Fitting a nanobody to a PqqD family protein

A threonine near the start of a helix sits at the heart of this site, with a mostly greasy patch beside it and acidic side chains around the rim. It belongs to the target, a PqqD family protein from Sphingomonadales. All structures and binding effects described here were computed, and none was measured.

Target sequence: MKQIANDRKITKSGNHVETLVDDEIVLMHIDSGKFFSLSETSRRMWELLGEHDTLPSLVDAMAAEYEVKRGQCEAELTSVLLDLQERTLVTVS

Starting nanobody, numbered sequentially along the chain: DVQLQASGGGSVQAGGSLRLSCVASQNLSRFINLGWYRQVPGSQRERVALISNASISYAGSVEGRFTISRDNAKNSIYLQMNNLKPEDSAVYYCRADNFQGYWGQGTQVTVSS

Backbone model:
């Protein structure tokens, strides 16, 4: 599985429009018009990206908020962030 | 990789009860949030009950009548619906969330007056 290096900056790409549907964030990619929905817990991660721009910082915050094991949180968040990167909704620099 | 199978819907007279079941293909401890939603045609889905870690919450319209529960040994969550009203008629969906969201296929509940 791909990884995100701990010192890389993770930021929202800005190439999207956001709206709320059923308490989820639905992202529409401006260029493709394709939609991607973030679950309630991933919506929370999305909101925290402005305050936490590295994987370790984001994982620490999310694991504490949801009282989950850090290793599981890191694995699950990495998967979501890589999917968002593939869809050009976040950048990892 | 995660599948949710909802069942237990059906037709019932107002004042009656139904129990919905949702079986997950994986251990429930993997999920942060487990819940039940409902949808009537033309509306967005409404969350009716949620288990988030140890906390349970309900939509105001169902509080006191619906009870969400879980059985970790059976990988199942349940929605006990008592004192059903016609406005409770909807397709009910279970949902599991661990930073990725999963939906069941829905089960129809119809309450006739």
């Amino acid at each position: 599985m791909k990884q995100i290096a701990n010192d890389r900056k993770i930021t929202k790409s800005g190439n999207h429009v956001e709206t709320l549907v059923d308490d989820e964030i639905v992202l529409m990619h401006i260029d493709s018009g394709k939609f991607f929905s973030l679950s309630e817990t991933s919506r929370r991660m999305w909101e925290l990206l402005g305050e936490h721009d590295t994987l370790p910082s984001l994982v620490d915050a999310m694991a504490a908020e949801y009282e989950v094991k850090r290793g599981q949180c890191e694995a699950e968040l990495t998967s979501v962030l890589l999917d968002l990167q593939e869809r050009t909704l976040v950048t990892v620099s | 990789d995660v599948q949710l199978q909802a069942s237990g819907g059906g037709s019932v007279q107002a004042g009656g009860s139904l129990r919905l079941s949702c079986v997950a293909s994986q251990n429930l401890s993997r999920f942060i949030n487990l819940g039940w939603y409902r949808q009537v045609p033309g509306s967005q889905r409404e969350r009716v009950a949620l288990i988030s870690n140890a906390s349970i919450s309900y939509a105001g319209s169902v509080e006191g009548r619906f009870t969400i529960s879980r059985d970790n040994a059976k990988n199942s969550i349940y929605l006990q619906m008592n004192n059903l009203k016609p406005e409770d008629s909807a397709v009910y969906y279970c949902r599991a969330d661990n930073f990725q969201g999963y939906w069941g296929q829905g089960t129809q509940v119809t309450v006739s007056s």

That threonine, Thr41, met the binder's CDR1 and CDR3 loops in the starting model. Each step changed the baseline, meaning the best design so far.

The first step was I32L+N98G. Ile32 in CDR1 rested against the target's Thr41, Tyr66 and Val68, while Asn98 in CDR3 hydrogen-bonded to its Glu76. The variant was predicted to bind far less avidly than the baseline. No reliable pose emerged, and either the reshaped side chain or the flexible glycine could have been responsible.

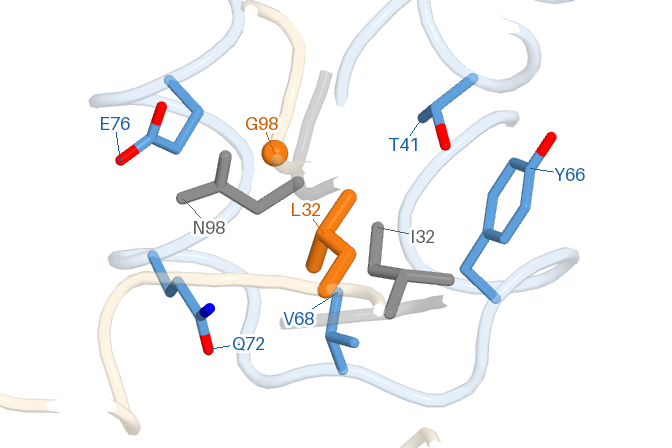
I32L+N98G near the target's Thr41, Tyr66, Val68 and Glu76, with old side chains gray, new ones orange and target residues blue. In every panel, a dashed line is a polar contact in that particular model; the text goes by what most predictions agree on, which may be fewer bonds.

G101A added a methyl group to a CDR3 glycine that only grazed the target's Ser39. It was expected to underperform the baseline badly, and the complex could not be modelled with confidence. So faint a contact hardly explains this, but the loop may need a backbone shape that glycine allows.

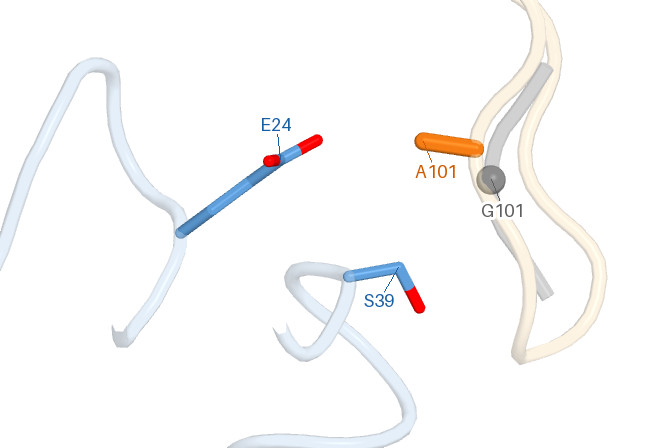
G101A beside the target's Glu24 and Ser39.

S29D changed a CDR1 serine with no lasting target contact. The predicted outcome was an improvement, and it became the baseline. Asp29 made a backbone hydrogen bond to the target's Gln72, while the binder's Asn53 and Phe99 gained packing against Glu67 and Val80, respectively. Since the bond involved backbone, the aspartate may have helped by settling the loop.

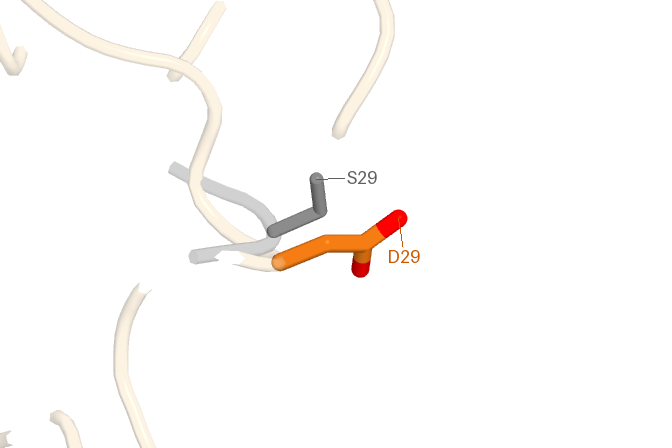
S29D, with no target residue close enough to be drawn.

N53R replaced a CDR2 asparagine that lay against the target's Glu67 and hydrogen-bonded to its backbone. This variant was predicted to bind less avidly than the baseline. Although arginine might seem a natural partner for glutamate, it only brushed Tyr66, Glu67 and Val68, and the lost bond probably went unrepaid.

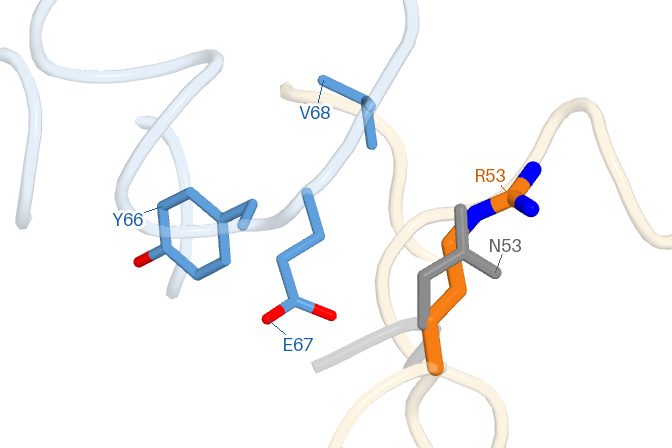
N53R near the target's Tyr66, Glu67 and Val68.

N33V+N53R paired that arginine with a change at CDR1's Asn33, which had scarcely reached the target's Glu40, Thr41 and Tyr66. The pair was predicted to outperform the baseline and was carried forward. Val33 packed against Thr41 and Tyr66, and Arg53 now lay against Glu67, though the binder's Arg47 lost its salt bridge to Glu40. Because N53R alone had fared worse, the valine probably drove the gain by bringing a nonpolar surface to the threonine's methyl and the tyrosine's ring.

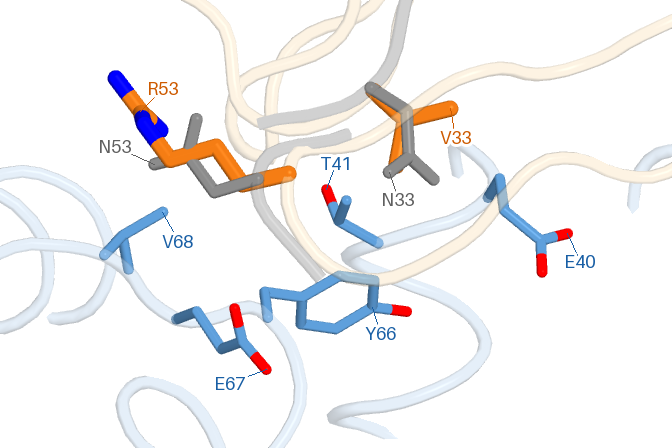
N33V+N53R among the target's Glu40, Thr41, Tyr66, Glu67 and Val68.

N98E put an acid in place of the CDR3 amide bonded to the target's Glu76. The computed result was a large loss. Glu98 still touched Glu76, but a hydrogen bond had given way to two neighboring negative charges, which presumably repelled each other.

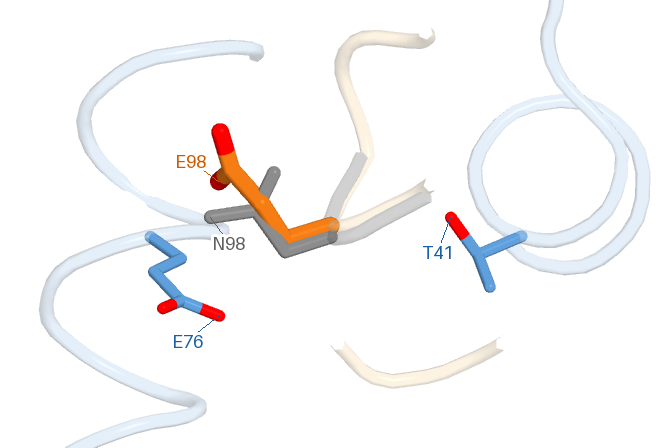
N98E with the target's Thr41 and Glu76.

A54K lengthened a CDR2 alanine tucked against the target's Tyr66 and Glu67. Binding was expected to be weaker than the baseline's. Lysine reached the backbone of the target's Ala64 and kept touching Glu67, but left Tyr66, suggesting that the alanine's close fit was worth more than the new hydrogen bond.

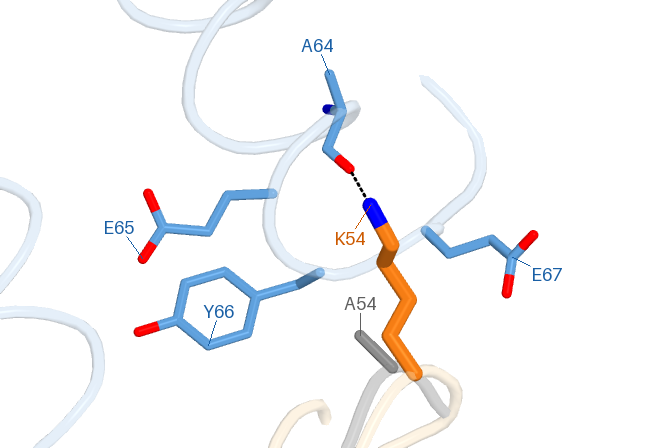
A54K along the target's Ala64, Glu65, Tyr66 and Glu67.

R30K swapped bases at a CDR1 position with a backbone hydrogen bond to the target's Gln72. It roughly matched the baseline in the prediction and was not kept. The bond survived, as one might expect of a backbone contact. Elsewhere, the binder's Arg47 regained its salt bridge to Glu40 while Asn98 lost its bond to Glu76.

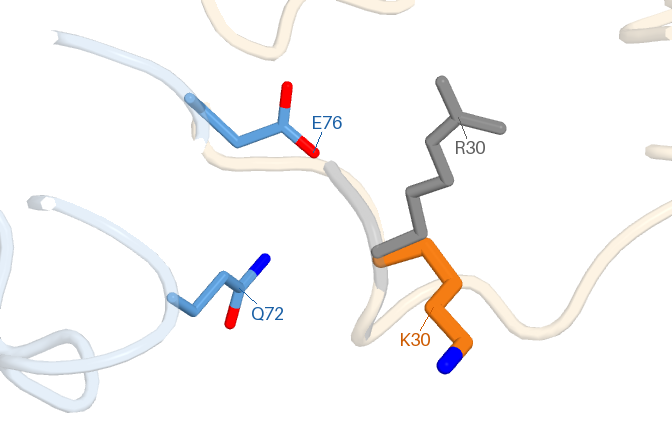
R30K near the target's Gln72 and Glu76.

L50H changed a CDR2 leucine that leaned on the target's Glu40. The predicted effect on engagement was a loss. Histidine hydrogen-bonded to Glu40, but the binder's framework residues Gln44, Arg45 and Arg47 lost contacts with the target's Asp22 and Asp23. The binder's Asp97 also came close to the like-charged Glu40, so the new bond may have cost a good overall fit.

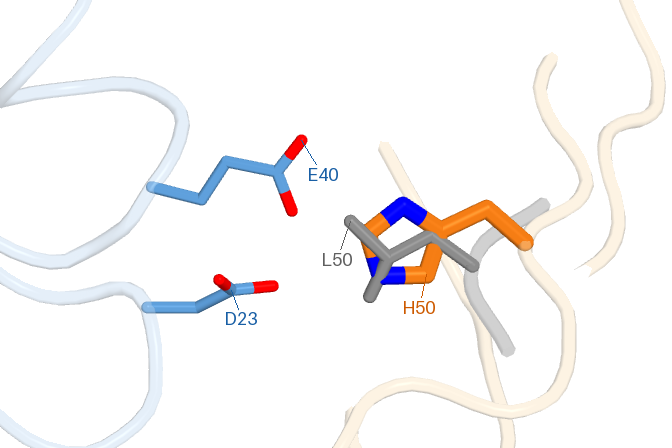
L50H with the target's Asp23 and Glu40.

F99I altered the CDR3 phenylalanine nestled among the target's Thr41, Met62, Cys73, Glu76, Leu77 and Val80, with backbone bonds to Ser39, Thr41 and Ser42. The variant was modelled as binding far less avidly than the baseline. Isoleucine lost the packing against Thr41 and Met62 and kept a backbone bond only to Thr41. It was probably too short and differently shaped to fill the pocket.

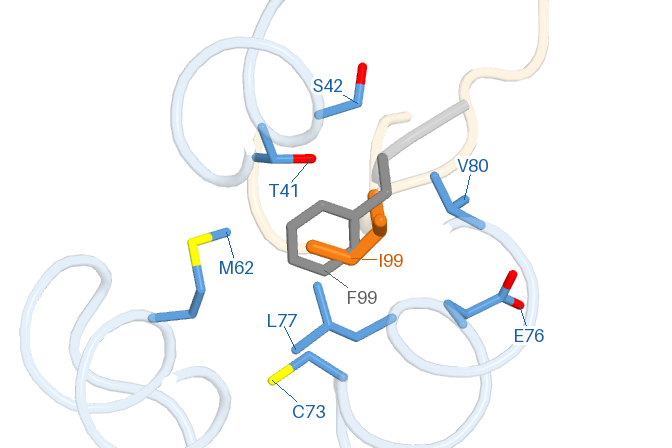
F99I among the target's Thr41, Ser42, Met62, Cys73, Glu76, Leu77 and Val80.

D97T replaced the CDR3 aspartate that hydrogen-bonded to the target's Ser39 and Thr41 and to the backbone of Glu40 and Thr41. It was predicted to fall far short of the baseline, with no dependable pose. The first turn of a helix exposes backbone NH groups that suit a carboxylate, and a short, neutral threonine probably could not serve them all.

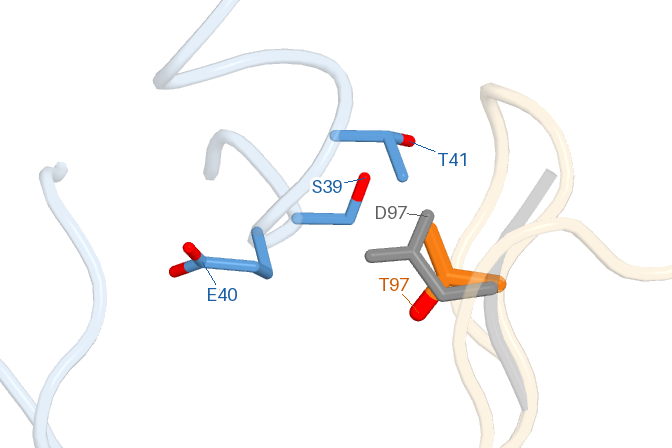
D97T laid onto the earlier design's pose, by the target's Ser39, Glu40 and Thr41.

A54Y+N98Y put tyrosines where the binder's alanine met the target's Tyr66 and Glu67 and its asparagine met Glu76. The computed outcome was a steep loss, with placement on the target left uncertain. Either ring may have been too bulky.

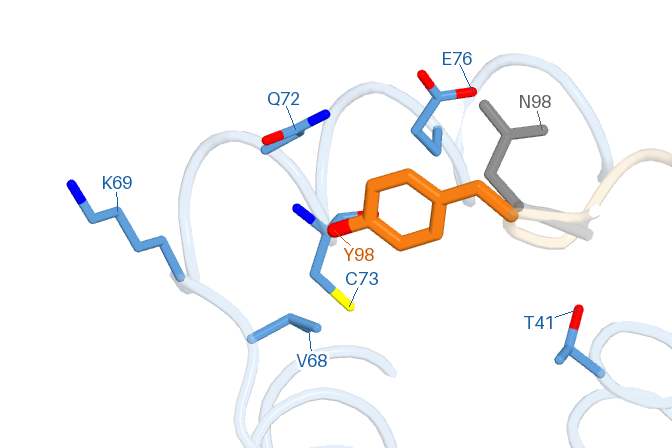
N98Y near the target's Thr41, Gln72, Cys73 and Glu76.

N98R+F99L changed both the binder's partner for Glu76 and its pocket-filling ring. Much weaker binding was expected, and no convincing complex formed in the model. Arginine's charge should complement the target's Glu76, but its own effect could not be separated from the loss of the ring.

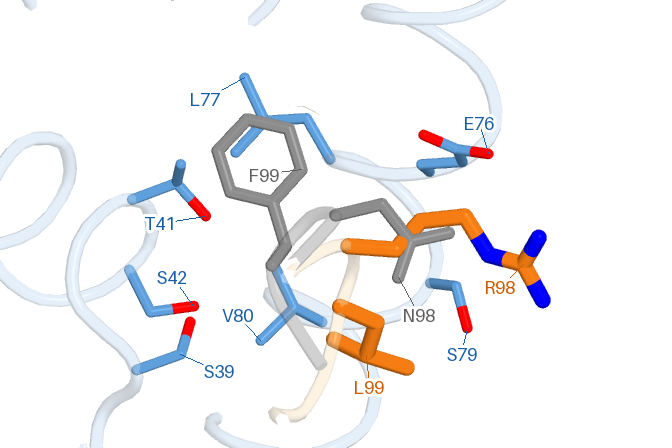
N98R+F99L laid onto the earlier design's pose, near the target's Thr41, Glu76, Leu77 and Val80.

A54L+F99L placed leucines at the binder's contact with Tyr66 and Glu67 and at its pocket position. The pair trailed the baseline by a wide predicted margin. Leu54 lost the target's Tyr66, and Leu99 no longer reached Met62, Cys73 or Val80. Both losses echoed the earlier single changes at these positions, so both may have mattered.

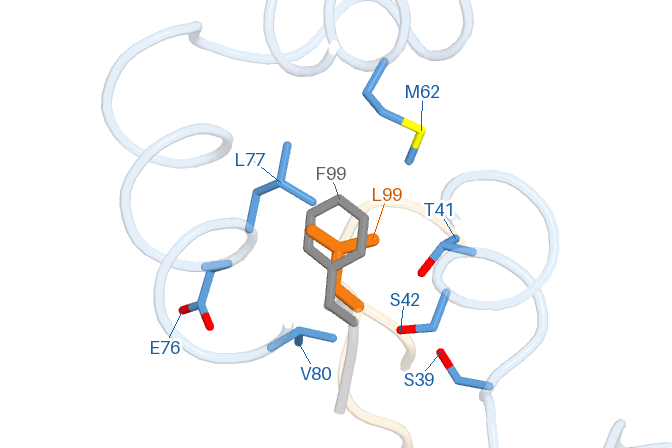
F99L among the target's Thr41, Met62, Glu76, Leu77 and Val80.

F99D+G101Y replaced the pocket phenylalanine and the CDR3 glycine near the target's Ser39. The predicted result was a large loss, without a trustworthy pose. A charge in a greasy pocket beside Glu76 should be costly, and a tyrosine might distort the loop, but the blame could not be divided.

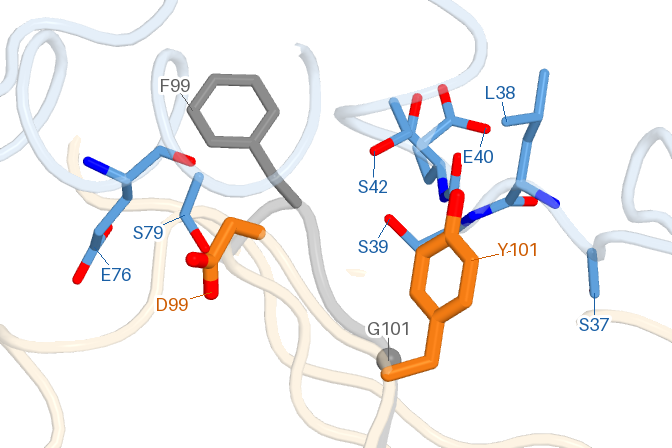
F99D+G101Y laid onto the earlier design's pose, near the target's Ser39, Glu40, Ser42 and Glu76.

A54N tried a modest polar side chain for the alanine against the target's Tyr66 and Glu67. It was expected to bind less avidly than the baseline. Asparagine bonded to the backbone of the target's Glu65 but, like lysine and leucine, gave up Tyr66, again suggesting that a small residue fits best.

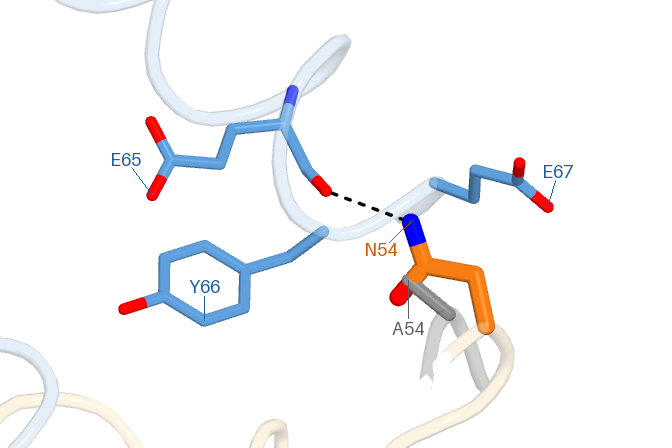
A54N beside the target's Glu65, Tyr66 and Glu67.

D97L+F99L changed the binder's aspartate at the helix start along with the pocket ring. The pair was predicted to underperform severely and could not be placed confidently. Leucine's side chain cannot accept hydrogen bonds, so both polar and nonpolar anchoring probably suffered.

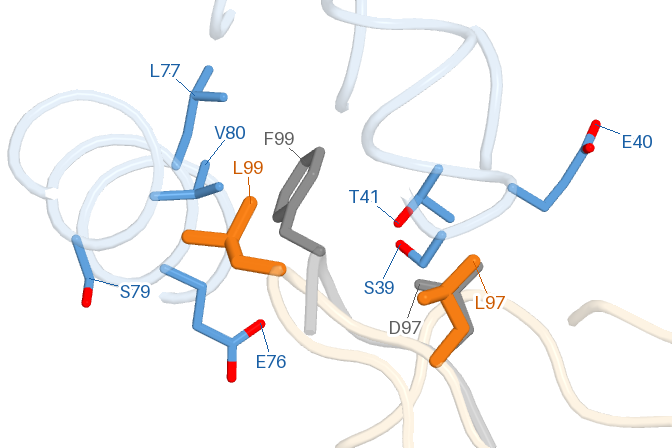
D97L+F99L laid onto the earlier design's pose, near the target's Ser39, Glu40, Thr41, Leu77 and Val80.

I32V+R53N shortened the CDR1 isoleucine touching the target's Thr41, Tyr66 and Val68, and restored asparagine in place of the arginine against Glu67. The computed outcome was a loss. Asn53 recovered its bond to the Glu67 backbone, but Val32 fell short of Val68. That missing contact is a plausible cause, though the two changes were not separated.

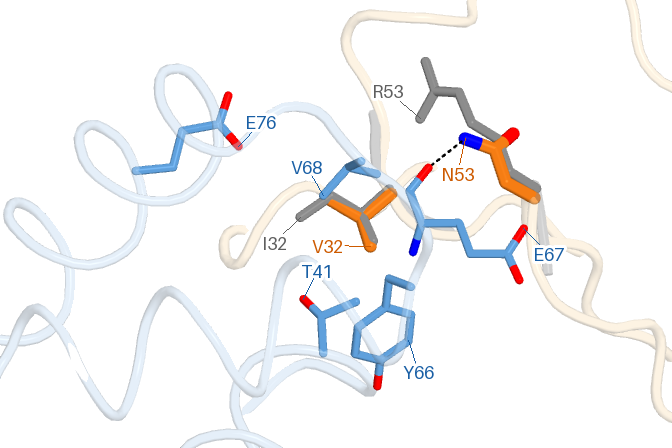
I32V+R53N near the target's Thr41, Tyr66, Glu67 and Val68.

The best design overall was S29D+N33V+N53R, predicted to bind far better than the start, with a moderately confident interface.

Final sequence: DVQLQASGGGSVQAGGSLRLSCVASQNLDRFIVLGWYRQVPGSQRERVALISRASISYAGSVEGRFTISRDNAKNSIYLQMNNLKPEDSAVYYCRADNFQGYWGQGTQVTVSS

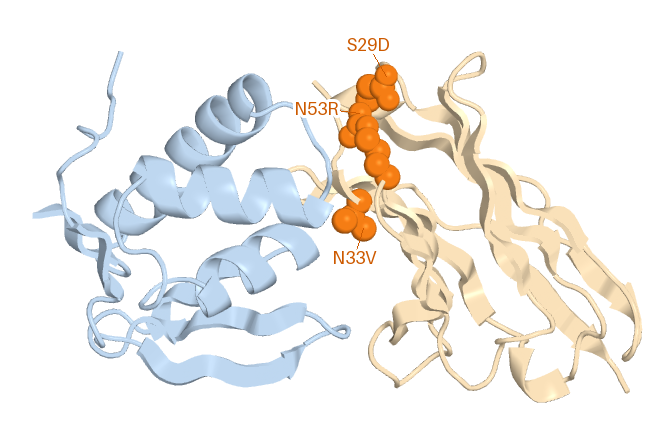
The whole final complex, with the target pale blue, the binder pale orange and side chains that differ from the start as orange spheres.

The predictions favor a binder anchored by CDR3: aspartate at 97 for the helix start around the target's Ser39 to Thr41, asparagine at 98 for Glu76, phenylalanine at 99 for the pocket lined by Met62, Cys73, Leu77 and Val80, and glycine at 101. Around the target's Tyr66, they favor close nonpolar contact from the binder's Ile32, Val33 and small Ala54. They also favor aspartate at binder position 29 and leucine at 50, with framework contacts to the target's Asp22 and Asp23 intact, while position 30 accepts arginine or lysine.

They disfavor shrinking the pocket ring, placing an acid against Glu76, and trading snug packing for a stray hydrogen bond. Even on this acidic target, adding a positive charge was not by itself predicted to help.